Researcher: The target is a phospholipase A from Thiolapillus sp., and the binder is a nanobody.

Target sequence: MRFYNDFEFLGMRNVLNDIGIVHQSNGRSGSLSRSWNRVYARFVFESGNLAFAVQPWYRIRENKKNDDNPDIEDYLGNFEFQGAYRWGAHEFGLMFRNNLDFDVNRGAAQLDWSFPIHGRLRGYVQWFNGYGESLIDYNENVNSFGVGVKLTDWL

Starting nanobody: QVQLQESGGGLVQAGGSLRLSCAASGYDDGFYRMGWYRQAPGKEREFVAAILLSGSADYADSVKGRFTISRDNAKNTVYLQMNSLKPEDTAVYYCAATPLFDFPTLYWGQGTQVTVSS

In silico complex, binder last:
């Protein structure tokens, strides 16, 4: 369920709010199976060339017999932050998670940069550090770097 | 599949007005920035106007005061009200949209012809 808004707070304009239920699974069986369900809310804000969102969630737990990943919240936490910033033809992205457990702190960050090369061609770099790069490996701390080139689907 | 469908183009006399529309579909998170570019024959595509989710708008100098961009967020539709049209505004007008946080894609429509006669 999505609601559009025009509410201003501290110079930031709340422009979109979303609430729903999400099911995520990897479709694997046995010890490789991962799944979870969440009730989420998502709040989107804008200020100039900056957009960001905060998306808290509450996990709908399965019984222990069917829970493939009972500790997933210890790694992924209960919220995600996303940010995007545009500077001319350059775009920058940020994703951030943290479990807010000050005894055993776990989190993740992703940085993205997209830039024009020539004509329809755009370059793209990404850096990810932390937990939850994939659902199968939600409990693995990774450090990965990606590069790519895209052509637009049109022209 | 994201689709951008422009409408409202046509032939108009100098000094007249047209209103372009662009409906966007196929993207669940909505579009953060929507706008218009134009391309005259033999020229490169140029920026015309853009508008954010908040309604904050930006215009090329050549159209300031004559064109007004607006959007309906619930319909994922952007509008361009073009007033005081000049022959040099003759071009194919393209809708463009940037997804919210589906970094960093720019989608284009198929274009609609605007022809301004003297």
């Amino acid at each position: 369920m999505r609601f559009y808004n025009d509410f201003e707070f501290l110079g930031m304009r709340n422009v979109l709010n979303d609430i729903g239920i999400v099911h995520q699974s990897n479709g694997r069986s046995g010890s490789l199976s991962r799944s979870w369900n969440r009730v989420y809310a998502r709040f989107v804000f804008e200020s100039g060339n900056l957009a960001f969102a905060v998306q808290p969630w509450y996990r709908i737990r399965e019984n222990k017999k069917n829970d493939d990943n009972p500790d997933i919240e210890d790694y992924l936490g209960n919220f995600e932050f996303q940010g995007a910033y545009r500077w001319g033809a350059h775009e920058f992205g940020l994703m951030f998670r943290n479990n807010l457990d000050f005894d055993v702190n776990r989190g993740a960050a992703q940085l993205d940069w997209s830039f024009p090369i020539h004509g329809r061609l755009r370059g793209y770099v990404q850096w990810f550090n932390g937990y939850g790069e994939s659902l199968i490996d939600y409990n693995e701390n990774v450090n990965s770097f990606g590069v790519g080139v895209k052509l637009t689907d049109w022209l | 599949q994201v689709q951008l469908q422009e409408s409202g183009g046509g032939l108009v006399q100098a000094g007249g007005s047209l209103r372009l529309s662009c409906a966007a579909s196929g993207y669940d998170d909505g579009f953060y920035r929507m706008g218009w570019y134009r391309q005259a024959p033999g020229k490169e595509r140029e920026f015309v106007a853009a508008i954010l989710l908040s309604g904050s708008a930006d215009y090329a100098d050549s159209v300031k005061g004559r064109f007004t961009i607006s959007r309906d967020n619930a319909k994922n539709t952007v509008y361009l009200q073009m007033n005081s049209l000049k022959p040099e505004d003759t071009a194919v007008y393209y809708c463009a949209a940037t997804p919210l946080f589906d970094f960093p894609t720019l989608y284009w429509g198929q274009g609609t012809q605007v022809t301004v006669s003297s």

Modeller: All structures here are computed, and every gain, loss or unchanged result is likewise an estimate rather than a measurement.

Researcher: Numbering each chain sequentially, what does R33Y in the binder's CDR1 do?

Modeller: Predicted affinity is lower. R33 sits near the target's R86, a like charge, but tyrosine yields no reliable pose, so contacts cannot explain the decline. We keep the starting design.

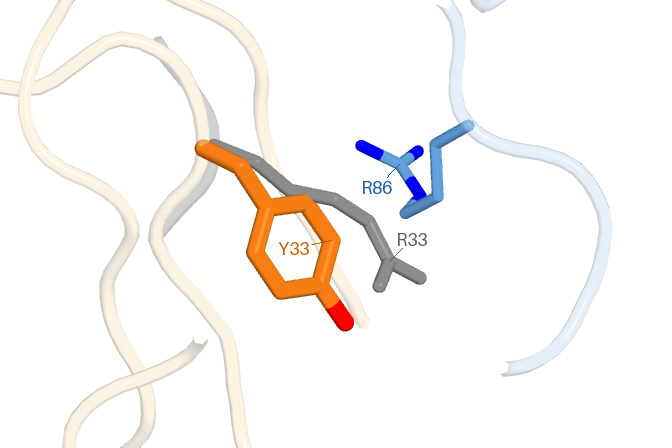
R33Y beside target R86, with the old side chain gray, the new one orange and target residues blue. In every panel, a dashed line is a polar contact in that particular model; the discussion ignores those that don't recur across predictions.

Researcher: What about P104R in CDR3?

Modeller: Predicted affinity rises sharply, making this the current lead. Proline touches target S114 and Y124; arginine keeps Y124 and adds a backbone hydrogen bond with target K150. Binder R33, Y37 and L106 gain contacts along the target's D153–L155 tail, while R45 and Y94 lose W154. Removing proline's constraint may let the loop settle differently.

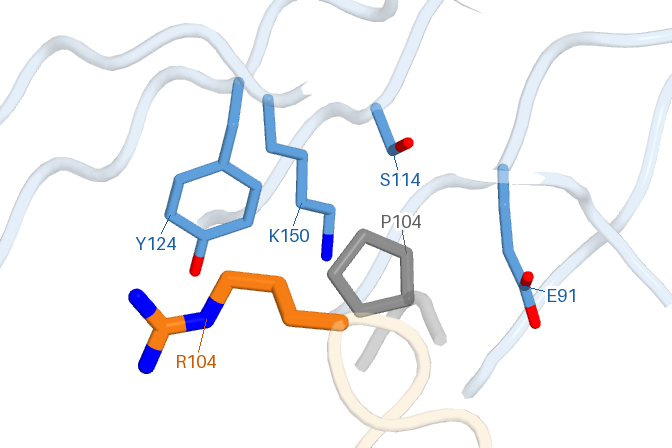
P104R with target E91, S114, Y124 and K150.

Researcher: And G30P in CDR1?

Modeller: The modelled interface improves. Glycine only grazes target R2, whereas proline rests against R2, Y4 and L16, although binder L53 loses L16. The ring probably supplies nonpolar surface and steadies the loop. The current lead now carries G30P and P104R.

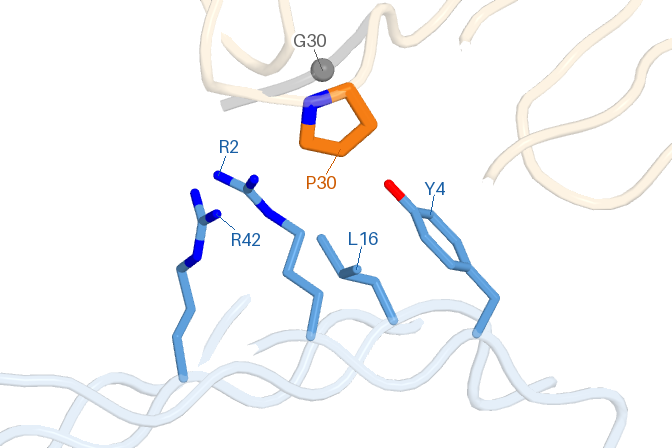
G30P with target R2, Y4, L16 and R42.

Researcher: How does Y32L in that loop fare?

Modeller: Predicted affinity is essentially unchanged. Tyrosine lies against target E46 and A51, which leucine only brushes. Binder P30 loses target Y4, but new contacts from binder Y37 and L53 may compensate. We retain tyrosine.

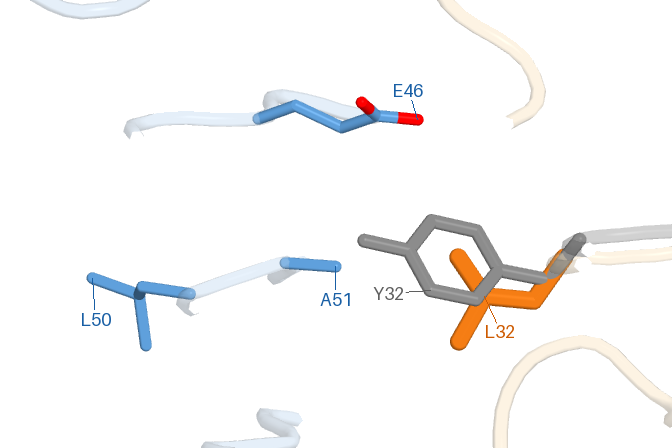
Y32L with target E46, L50 and A51.

Researcher: What happens with S56G in CDR2?

Modeller: It underperforms badly in silico. Neither residue touches the target consistently, so direct contacts offer no explanation. Binder P30 loses target R2 and Y4, and binder Y32 trades E46 for a hydrogen bond to N49's backbone. Perhaps glycine loosens CDR2 and disturbs its neighbors.

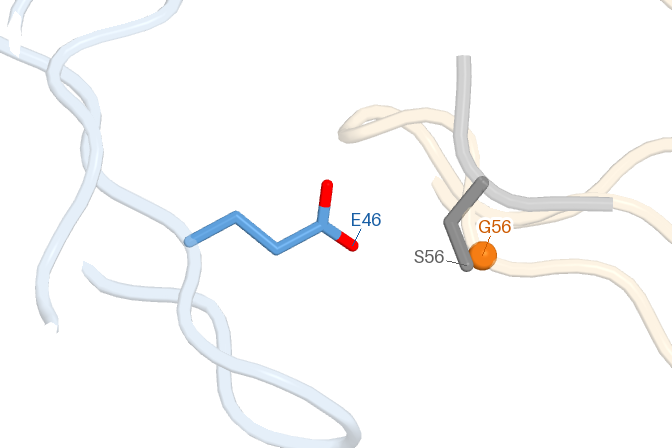
S56G with target E46.

Researcher: And S54I, also in CDR2?

Modeller: Predicted affinity falls. Serine hydrogen-bonds to target E46 and, through the backbone, R13. Isoleucine loses both and meets G48 instead, while binder D29 and P30 lose target R2. A bulky, branched side chain seems poorly suited to this polar spot.

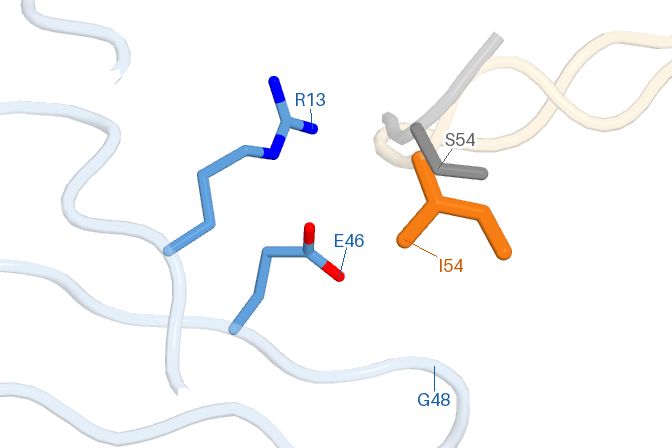
S54I with target R13, E46 and G48, the old binder laid onto the new pose.

Researcher: What does R33L do in CDR1?

Modeller: It is computed to be strongly unfavorable. In the current lead, R33 touches target R86 and L155 and forms a salt bridge with E91. Leucine merely skims R86, and the pose shifts. Since tyrosine also fares poorly, arginine's reach and charge may outweigh any repulsion from R86.

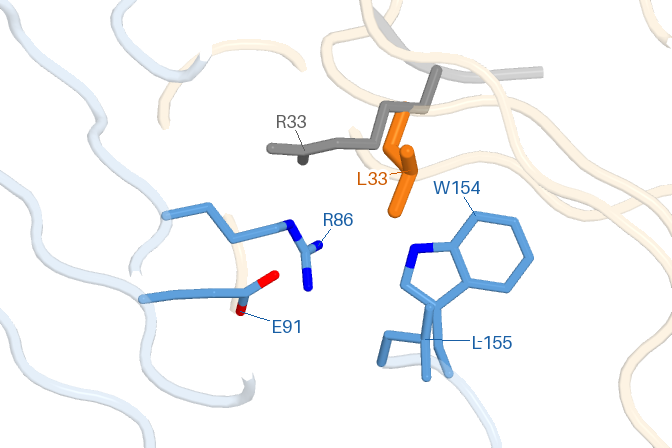
R33L with target R86, E91, W154 and L155.

Researcher: How about L53F in CDR2?

Modeller: The modelled interface deteriorates. Leucine nestles against target Y4 and V15; phenylalanine keeps V15 but exchanges Y4 for E46. The binder repositions, breaking D29's salt bridge to target R2 and P30's contacts with R2 and Y4. The ring may be too large here.

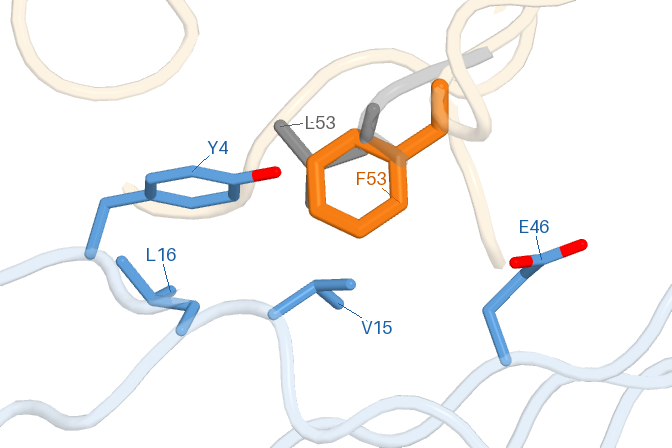
L53F with target Y4, V15, L16 and E46.

Researcher: And Y32N in CDR1?

Modeller: Predicted affinity is much lower. Asparagine gives up tyrosine's contacts with target E46 and A51 and scarcely reaches A84, while binder P30 loses R2 and Y4. Given that leucine is tolerated, this position probably needs nonpolar bulk, though not necessarily a ring.

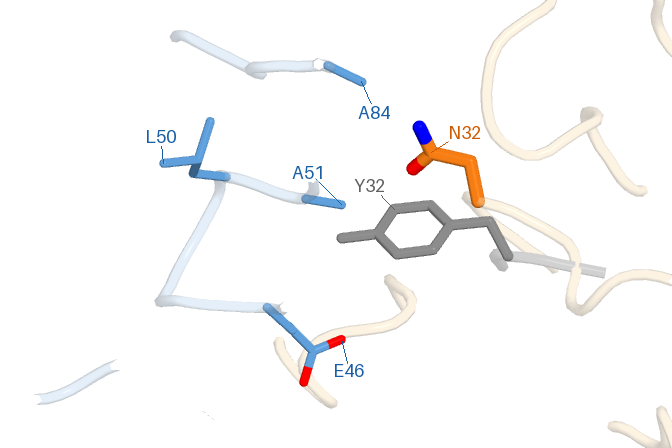
Y32N with target E46, L50, A51 and A84.

Researcher: What comes of L106R in CDR3?

Modeller: This candidate underperforms by a wide margin in silico. Leucine sits against target D153 and L155; arginine leaves them for a salt bridge with E91. Binder P30, Y32 and R33 also lose contacts. The charge pair apparently cannot make up for the lost packing.

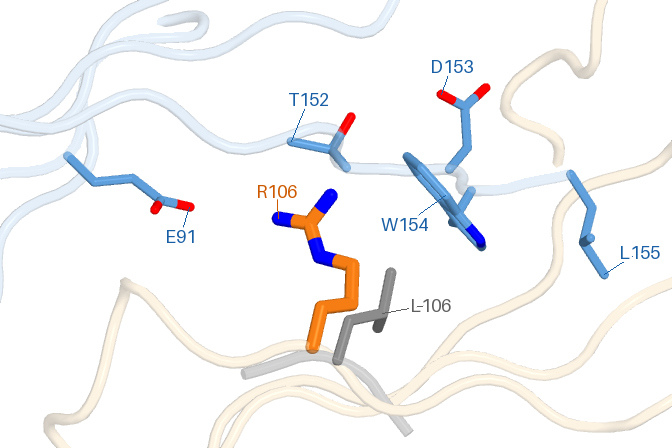
L106R with target E91, T152, D153, W154 and L155.

Researcher: And T98R in the same loop?

Modeller: Predicted affinity is higher, and the replacement joins G30P and P104R in the current lead. Threonine touches only target L155. Arginine keeps that contact, adds W154, hydrogen-bonds to L155's backbone and pairs with E91, despite nearby R86. Binder Y37 loses its hydrogen bond to W154 but gains L155. Unlike L106R, this reaches E91 while still holding the tail, which may explain the difference.

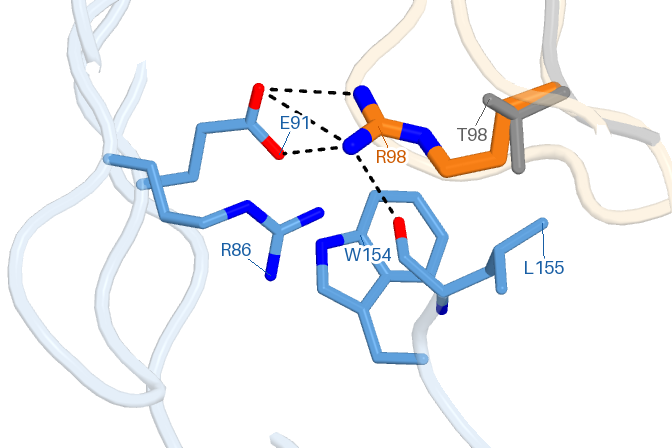
T98R with target R86, E91, W154 and L155.

Researcher: What does S54G do in CDR2?

Modeller: Predicted affinity holds about level, so serine stays. Its side-chain hydrogen bond to target E46 disappears, but glycine makes backbone hydrogen bonds with E46 and R13. Alongside S54I, this suggests that small size matters more than the hydroxyl.

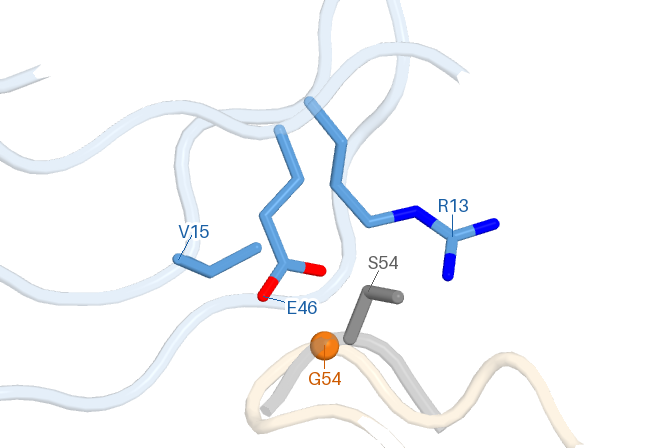
S54G with target R13, V15 and E46.

Researcher: How does G35S, at the end of CDR1, fare?

Modeller: The modelled interface deteriorates markedly. Both residues make only glancing contact with target L155, but binder Y37 and R45 lose target D153, including R45's salt bridge, and binder F47 loses L155. Even a small side chain may crowd the space the tail occupies.

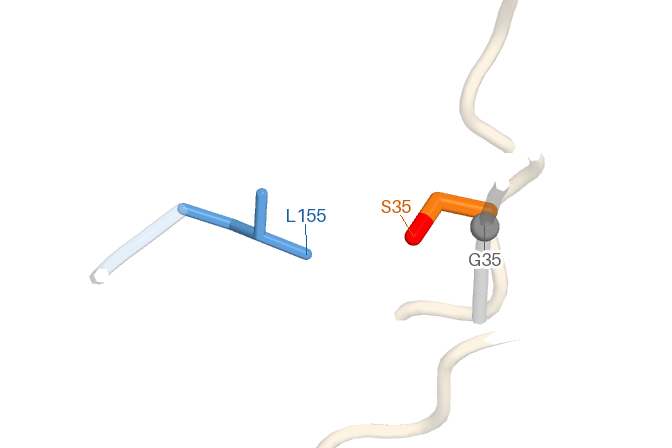
G35S with target L155.

Researcher: And F101E in CDR3?

Modeller: Predicted affinity falls steeply. Phenylalanine covers target A51–A53 and Q82–A84, on two strands. With glutamate, no dependable pose emerges, so its contacts are unknown. Placing a charge on this largely nonpolar patch is plausibly costly.

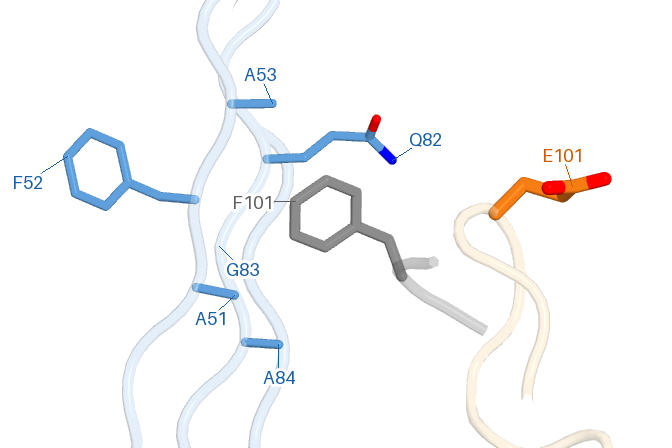
F101E with target A51, F52, A53, Q82, G83 and A84, the variant laid onto the earlier design's pose.

Researcher: What about D102M next door?

Modeller: It is computed to be roughly neutral. Aspartate just brushes target W154, and methionine finds no lasting partner. Other contacts come and go: binder Y32 gains a hydrogen bond to target E46 while L53 loses one. The position seems to contribute little directly, and aspartate stays.

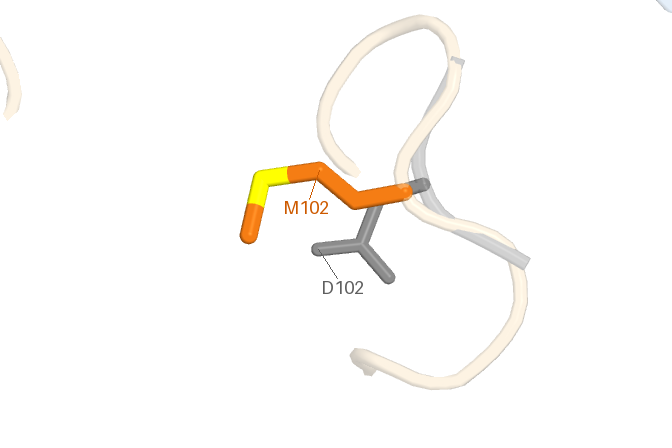
D102M, with no target residue close enough to be drawn.

Researcher: Which design is best overall?

Modeller: The one carrying G30P, T98R and P104R. Its predicted affinity is far higher than the starting design's, and its interface is modelled with confidence.

Final nanobody: QVQLQESGGGLVQAGGSLRLSCAASGYDDPFYRMGWYRQAPGKEREFVAAILLSGSADYADSVKGRFTISRDNAKNTVYLQMNSLKPEDTAVYYCAARPLFDFRTLYWGQGTQVTVSS

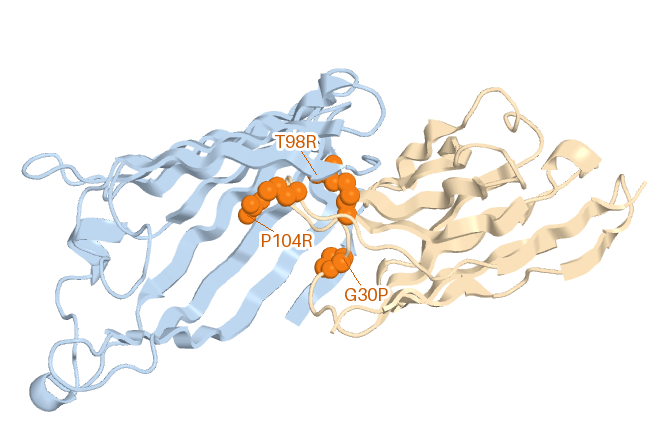
The final complex, with the target pale blue, the binder pale orange and side chains that differ from the start as orange spheres.

Researcher: What does this target want from a binder?

Modeller: The predictions favor nonpolar cover for its strands, edged by well-placed charges. In CDR3, that means aromatic F101 over target A51–A53 and Q82–A84, and arginine at 104 beside target Y124 and K150. Binder F103 spans target E91–G93, D112 and Y124, though it is never varied.

For the target's tail, they favor arginine at binder 98, which also pairs with target E91, nonpolar leucine at 106 and glycine at 35. Binder R33 is worth keeping despite its like-charged neighbor.

At the other end, they favor proline at binder 30 against target R2, Y4 and L16, next to D29's salt bridges with target R2 and R42. Around target E46 and V15, they prefer tyrosine or leucine at binder 32, leucine at 53, and serine or glycine at 54.

They disfavor glutamate at 101, arginine at 106, asparagine at 32, tyrosine or leucine at 33, added bulk at 35, 53 or 54, and glycine at 56, even though that position makes no consistent contact with the target.